Changing a minibinder against a strand-rich site on a DUF3617 family protein

The target is a DUF3617 family protein from Sphingobium sp., and the site under study poses a mixed chemical problem. It lies mostly on β-strands, where a nonpolar patch made of an aromatic ring and small alanines sits among side chains of both charges. A binder has to cover the greasy part while giving each nearby charge a suitable neighbor. The structures and the binding effects described here all came from a computer model; none was measured in the laboratory.

Target sequence: MMLRVSKAAGFAALVLLCAGAESVAQAPAPTPNAVAALEPGLWEFKEVGRTAAPERHCITSLRELLQPVQPRLSCKHFIAENADDHTAIAYDCAARGQGRTALRVETKRLLRIDSQGVAEGRPFSVRLEARRIGACLAASR

Starting binder, a 65-residue minibinder: MDEELKRFENSEDVMKYLRIMAKIEGKFSKKDKKLVKAIEKYLKKNGEKEKLKELKKLKKKSDAA

In the starting model, a loop and the first helix of the binder did most of the work. In the loop, the side chain of Arg7 hydrogen-bonded to the backbone of the target's Ile79, Phe8 lay against the target's Phe78, and Glu9 formed a salt bridge with the target's Lys76. On helix 1, Asp13 also paired with Lys76, Tyr17 covered the target's Phe78, Ala80 and Ala90, and Ile20 sat over Ala90, Asp92 and Gln98. Further along, Met21, Ile24 and Glu25 gathered around the target's Arg100. Each step below changed two binder residues of the working design, meaning the best one so far.

Step 1 put asparagine in place of Lys16 and phenylalanine in place of Lys31. The pair brought a large predicted loss, so the starting design stayed the working design. Lys16, on helix 1, had rested against the target's Phe78, and Lys31, on helix 2, had used its side chain to hydrogen-bond to the backbone of the target's Ala80. The model gave no dependable placement for the variant, so its new contacts are unknown. One likely factor is that a phenylalanine side chain cannot hydrogen-bond as lysine does, though the two changes were not separated.

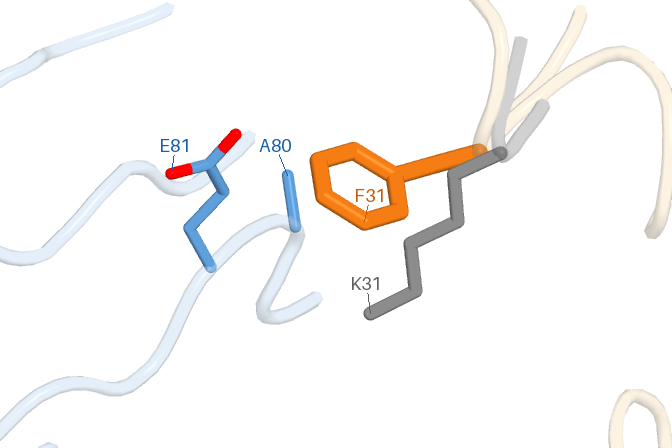
Phenylalanine in place of Lys31, laid onto the earlier design's pose, with the target's Ala80 and Glu81; the old side chain is gray, the new one orange and the target's residues blue. Dashes in these pictures mark polar contacts in a single prediction; the text counts only contacts that most of the models share.

Step 2 put glutamate in place of Met21 and asparagine in place of Lys23, both on helix 1. Predicted affinity was higher, and both changes were carried forward. Met21 had only lain against the target's Arg100; Glu21 kept that contact and added a salt bridge. Lys23 had made slight contact with the target's Gln98 and Val118, and Asn23 kept only a trace of the first. The binder also shifted, and its Lys16 now paired with the target's Asp92. Opposite charges meeting at Arg100 probably helped, but the shift and the second change leave the credit shared.

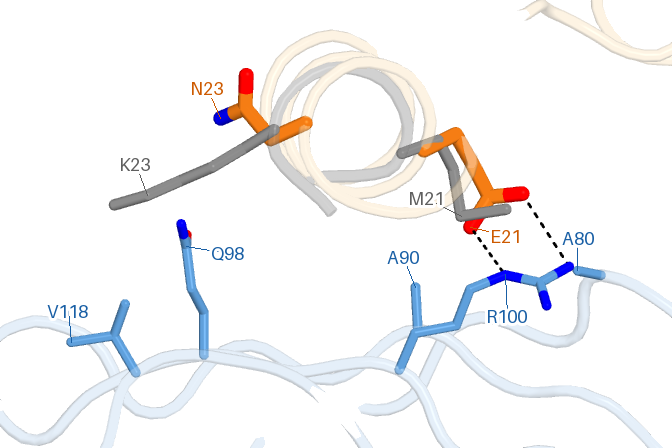
Glutamate in place of Met21 and asparagine in place of Lys23, with the target's Ala80, Ala90, Gln98, Arg100 and Val118.

Step 3 put arginine in place of Lys16 and aspartate in place of Glu25. Each swap kept the sign of the charge, yet the variant was expected to be a much weaker binder, and the working design was kept. Lys16 had touched the target's Phe78 and paired with Asp92, while Glu25, farther along helix 1, had paired with the target's Arg100. No reliable pose emerged to show what replaced these contacts. Aspartate is shorter than glutamate and arginine bulkier than lysine, so size may have mattered here as well as charge.

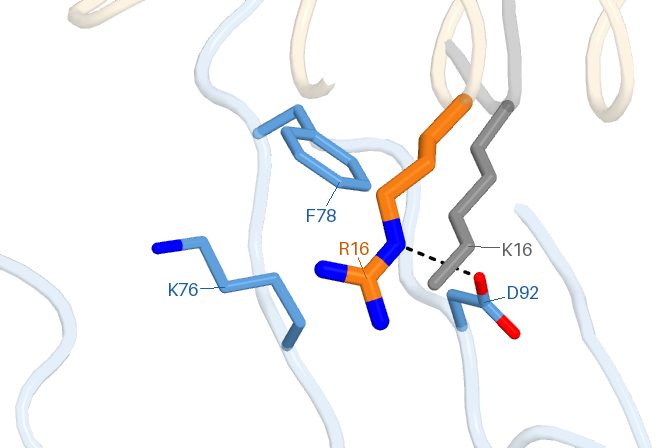
Arginine in place of Lys16, with the target's Lys76, Phe78 and Asp92.

Step 4 put isoleucine in place of Glu25 and alanine in place of Leu43. This pair was predicted to bind more tightly and became the new working design. Glu25 had both touched the target's Arg100 and formed a salt bridge with it; Ile25 kept the touch and gave up the bridge. Leu43, on helix 2, had no steady contact with the target, and neither did Ala43. Since Glu21 still paired with Arg100, a second acid there may have been dispensable, although the part played by the change at position 43 is unknown.

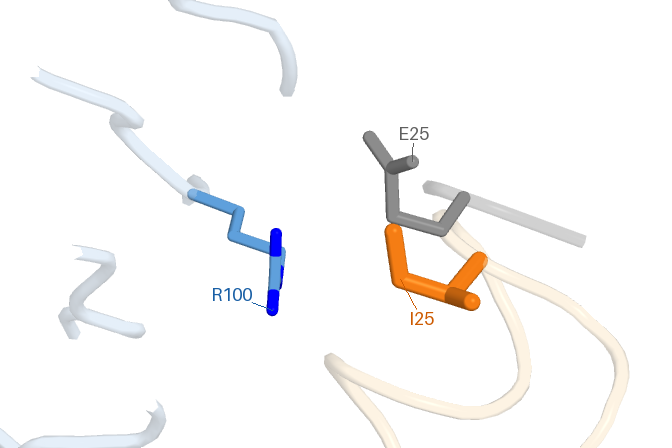
Isoleucine in place of Glu25, with the target's Arg100.

Step 5 put serine in place of Asn10 and histidine in place of Asn23. A predicted loss followed, and neither change was kept. Asn10, in the loop before helix 1, had no steady contact with the target, and Ser10 had none either. Asn23 had made only a glancing contact with the target's Gln98, which His23 lost. So small a difference at the interface does not account for the result.

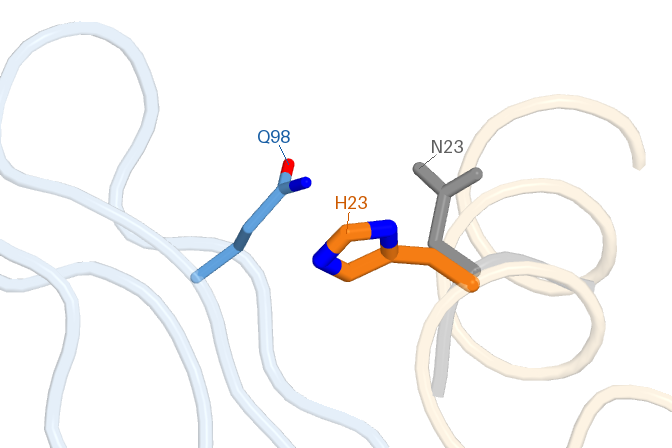
Histidine in place of Asn23, with the target's Gln98.

Step 6 put isoleucine in place of Phe8 and glutamate in place of Lys16. The variant was predicted to bind more weakly, and the working design stood. Phe8 had covered the target's Phe78 from the loop; Ile8 held no steady contact. Glu16 still touched Phe78 but lost the salt bridge to the target's Asp92, as expected when two acids face each other. The binder shifted too. Asp13 gained a side-chain hydrogen bond to the backbone of the target's Ile79, and Tyr17 reached the target's Ala88 and Ile89, but Arg7 lost its hydrogen bond to Ile79 and Glu9 its salt bridge with Lys76.

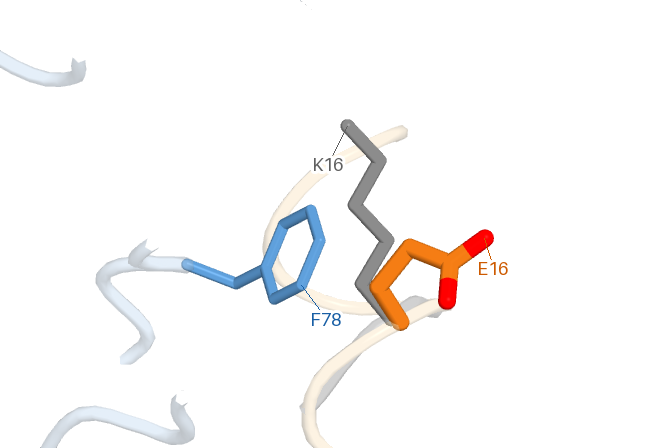
Glutamate in place of Lys16, with the old binder laid onto the new pose and the target's Phe78.

Step 7 put leucine in place of Tyr17 and serine in place of Ile24. The predicted loss was large, and the working design did not change. Tyr17 had spanned the target's Phe78, Ala80 and Ala90, the heart of the nonpolar patch, while Ile24 had lain against the target's Gly99, Arg100 and Gln116. The variant's pose was too uncertain to read. Leucine is nonpolar but has no aromatic ring, so the loss of the ring beside Phe78 may have contributed; this pair cannot show how much came from the serine.

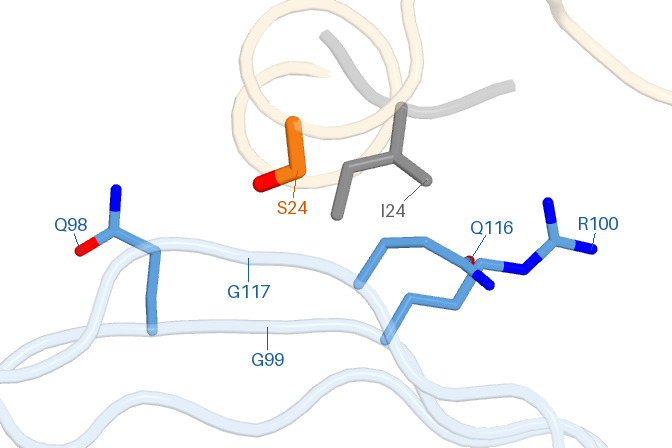
Serine in place of Ile24, with the target's Gln98, Gly99, Arg100, Gln116 and Gly117.

Step 8 put lysine in place of Arg7 and arginine in place of Glu9, both in the loop. Predicted affinity was far lower, and the changes were dropped. Arg7 had held the backbone of the target's Ile79 with its side chain, and Glu9 had been in a salt bridge with the target's Lys76. The model could not place the variant with confidence. Reversing the charge at position 9 would set arginine near a lysine, a plausible source of repulsion, whereas the swap at position 7 was milder and its effect stayed hidden.

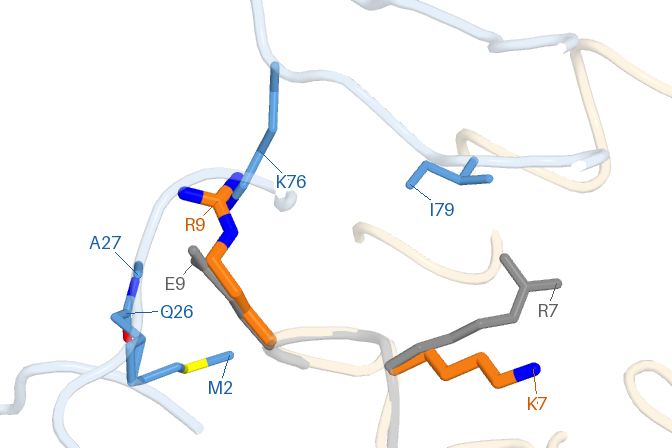
Arginine in place of Glu9 and lysine in place of Arg7, laid onto the earlier design's pose, with the target's Met2, Gln26, Ala27, Lys76 and Ile79.

Step 9 put methionine back in place of Glu21 and valine in place of Ile24. Together they were predicted to impair binding severely, and the working design was retained. Met21 still lay against the target's Arg100 but could not form the salt bridge that Glu21 had made. Val24 kept its contact with the target's Gln116 and lost those with Gly99 and Arg100. Elsewhere, Asp13 no longer rested against the target's Lys76, and Lys16 lost its pairing with Asp92. The missing negative charge beside Arg100 is a reasonable suspect, with the smaller valine a possible partner.

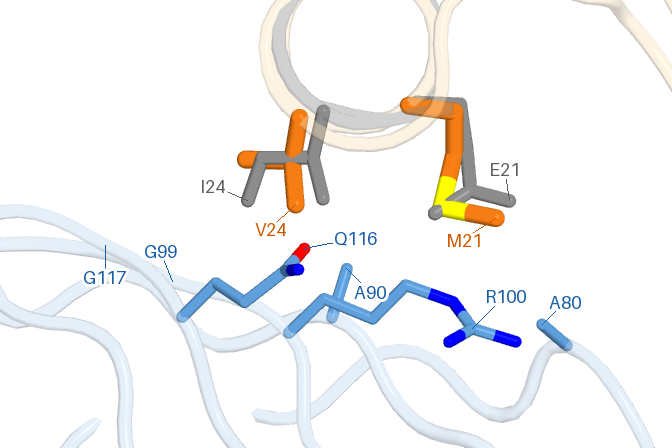
Valine in place of Ile24 and methionine in place of Glu21, with the target's Ala80, Ala90, Gly99, Arg100, Gln116 and Gly117.

Step 10 put isoleucine in place of Lys16 and serine in place of Ile24. Predicted affinity was about the same, so the working design stayed as it was. Ile16 left the target's Phe78 and lost the salt bridge with Asp92, though it still touched that aspartate. Ser24 kept only Arg100 of the three target residues that Ile24 had met. Fewer contacts might have suggested a loss, and the model does not show what made up for them.

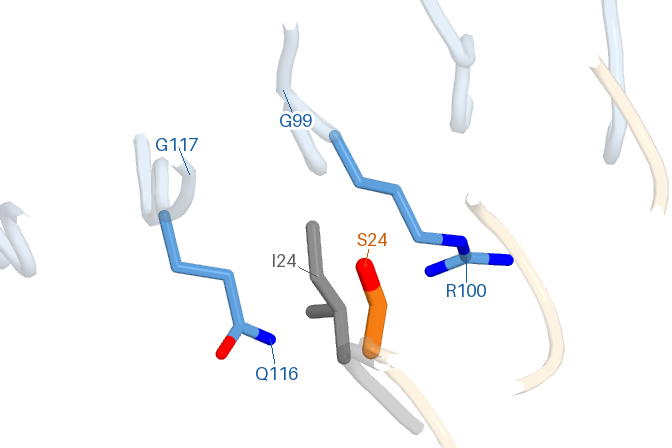
Serine in place of Ile24, with the target's Gly99, Arg100, Gln116 and Gly117.

Step 11 put methionine in place of Glu21 and leucine in place of Ile25. The variant was expected to be a far weaker binder, and neither change was adopted. Met21 and Leu25 both still touched the target's Arg100, but the salt bridge from position 21 was gone, as was the one between Lys16 and the target's Asp92. As in step 9, the loss of a charge opposite Arg100 fits the outcome, though leucine's share remains open.

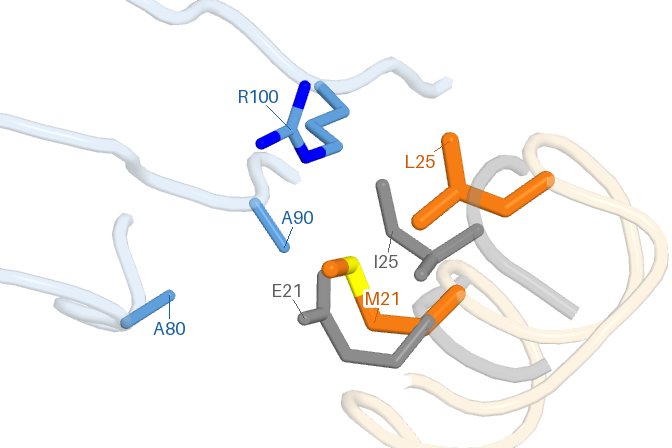
Methionine in place of Glu21 and leucine in place of Ile25, with the target's Ala80, Ala90 and Arg100.

Step 12 put glutamate in place of Lys16 and leucine in place of Glu21. A large predicted loss resulted, leaving the working design in place. Before the change, Lys16 had paired with the target's Asp92 and Glu21 with the target's Arg100. The new pose was not trustworthy enough to describe. On charge alone, the variant set an acid near Asp92 and took one away from Arg100, and either could have hurt.

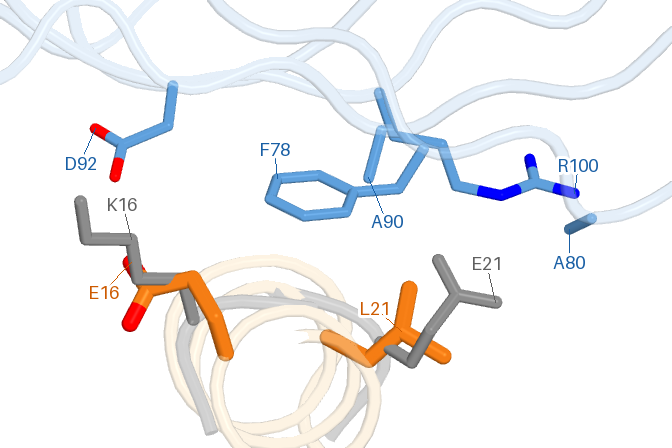
Glutamate in place of Lys16 and leucine in place of Glu21, with the target's Phe78, Ala80, Ala90, Asp92 and Arg100.

Step 13 put tryptophan in place of Phe8 and tyrosine in place of Lys16. Binding was predicted to be much weaker, and the changes went no further. Both original residues had touched the target's Phe78, and Lys16 had also paired with Asp92. Extra aromatic surface near Phe78 might seem attractive, but the model found no firm placement for it. Tryptophan is larger than phenylalanine, so crowding is possible, though unproven.

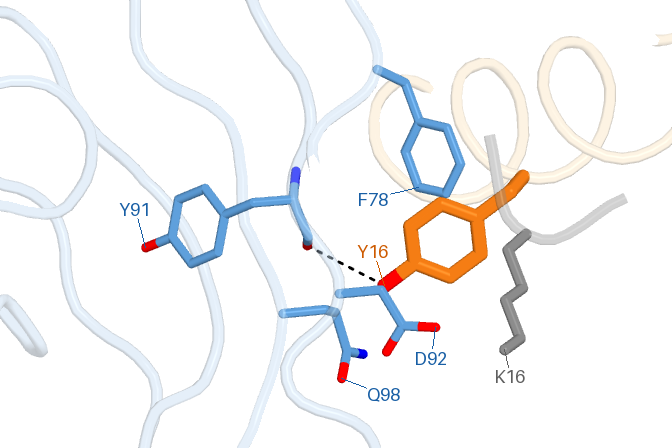
Tyrosine in place of Lys16, with the target's Phe78, Tyr91, Asp92 and Gln98.

Step 14 put arginine in place of Glu9 and threonine in place of Tyr17. The predicted loss was again large, and the working design held. Glu9 had formed its salt bridge with the target's Lys76, and Tyr17 had covered Phe78, Ala80 and Ala90. Contacts in the variant could not be assigned with any confidence. Arginine would bring like charge toward Lys76, and threonine is far smaller than tyrosine and has no ring; the pair does not reveal which mattered more.

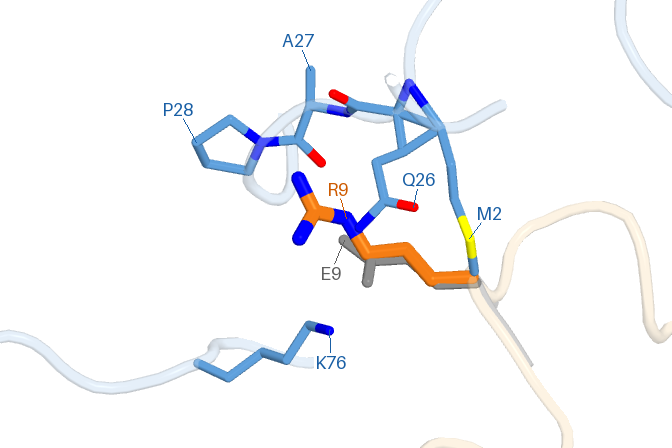
Arginine in place of Glu9, laid onto the earlier design's pose, with the target's Met2, Gln26, Ala27, Pro28 and Lys76.

Step 15 put threonine in place of Lys16 and valine in place of Ile39. This was predicted to improve binding, and both changes entered the working design. Thr16 gave up the salt bridge with the target's Asp92 yet still touched that residue and Phe78. Position 39, on helix 2, had no steady contact with the target before or after. Threonine is small and carries both a methyl and a hydroxyl group, which may suit a spot between a ring and an acid, but valine's contribution was not tested separately.

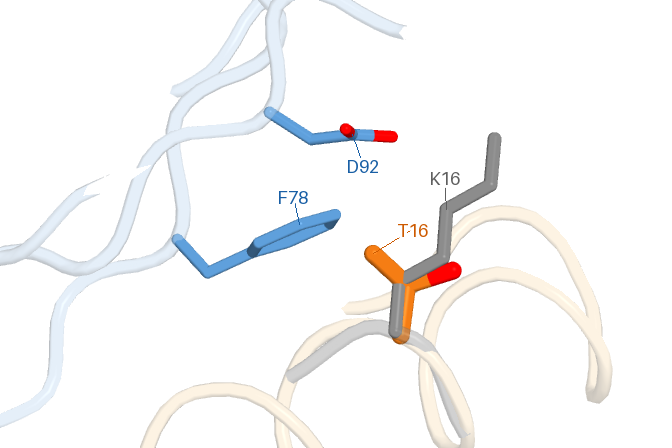
Threonine in place of Lys16, with the target's Phe78 and Asp92.

Step 16 put aspartate in place of both Tyr17 and Ile20. Predicted affinity fell by a large margin, and the working design was unchanged. Tyr17 had covered the target's Phe78, Ala80 and Ala90, and Ile20, one turn along helix 1, had rested on Ala90 and Gln98. No dependable pose was available for the variant. Placing two negative charges against a largely nonpolar patch is a likely cause, without showing which was worse.

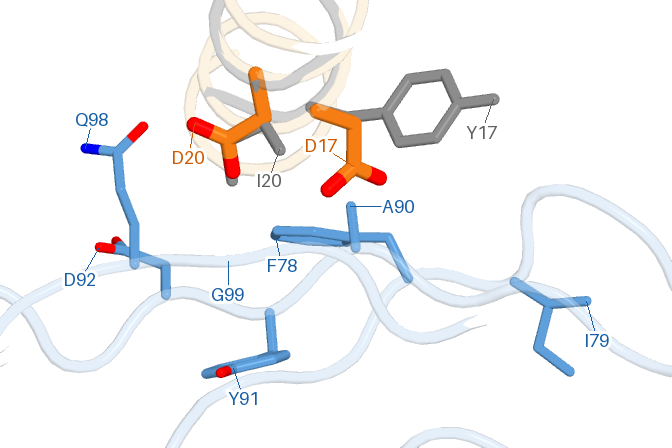
Aspartate in place of Tyr17 and Ile20, laid onto the earlier design's pose, with the target's Phe78, Ile79, Ala90, Tyr91, Asp92, Gln98 and Gly99.

Step 17 put valine in place of Ile24 and glycine in place of Ile25. The variant was predicted to bind more weakly, and it was not carried forward. Val24 touched the target's Gln116 and Gly117 but lost Gly99 and Arg100, while Gly25 kept only a faint contact with Arg100. Glycine has no side chain to lay against the arginine, which probably explains part of the loss.

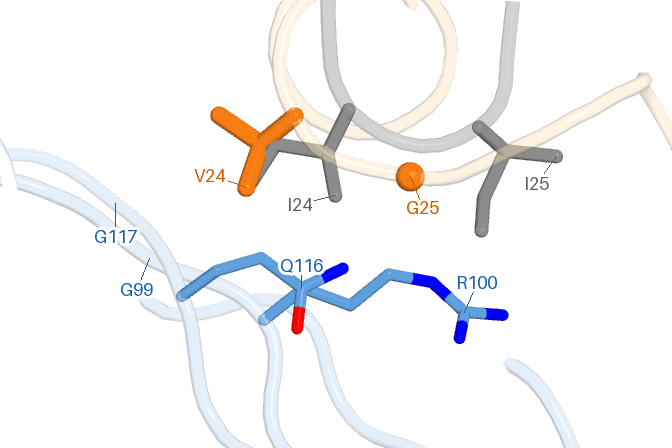
Valine in place of Ile24 and glycine in place of Ile25, with the target's Gly99, Arg100, Gln116 and Gly117.

The best design overall was therefore the one from step 15. It carries Thr16, Glu21, Asn23, Ile25, Val39 and Ala43, and its predicted affinity is far higher than that of the starting design.

Final binder: MDEELKRFENSEDVMTYLRIEANIIGKFSKKDKKLVKAVEKYAKKNGEKEKLKELKKLKKKSDAA

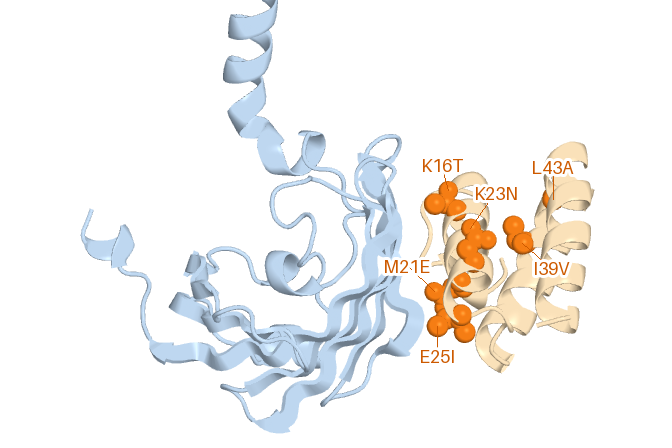
The whole final complex, with the target pale blue, the binder pale orange and the side chains that differ from the start shown as orange spheres.

What does this target want from a binder? The predictions favor an aromatic and nonpolar center with well-placed charges around it. Tyr17 belongs over the target's Phe78, Ala80 and Ala90: leucine, threonine and aspartate there all came with large predicted losses, each alongside a second change. Ile20 should stay nonpolar, though only aspartate was tried. Phe8 looks well sized for Phe78, since isoleucine and tryptophan both appeared in weaker variants.

Around that center, the predictions favor an acid at position 9 facing the target's Lys76, and arginine there is best avoided. Asp13 also pairs with Lys76 but was never varied. Arg7 and Lys31 both hold the target's backbone through their side chains, and each was changed only once, in a losing pair, so keeping them is the cautious choice.

At the target's Arg100, glutamate at position 21 is the clearest preference: it arrived with a gain, and every variant that removed it was predicted to be far weaker. Beside it, isoleucine at position 25 did better than the alternatives seen, with aspartate, leucine and glycine all in losing pairs. Isoleucine also seems sound at position 24. Valine appeared there only in weaker variants, but serine gave one large loss and one result with no real change, so that position may tolerate more than it seems.

Position 16, between the target's Phe78 and Asp92, favors small threonine. A salt bridge to Asp92 is evidently not essential, glutamate is a poor choice, and arginine, asparagine and tyrosine also fared badly in their pairs. Positions 39 and 43 lie away from the steady contacts, so how their changes affected the prediction, if at all, remains unresolved.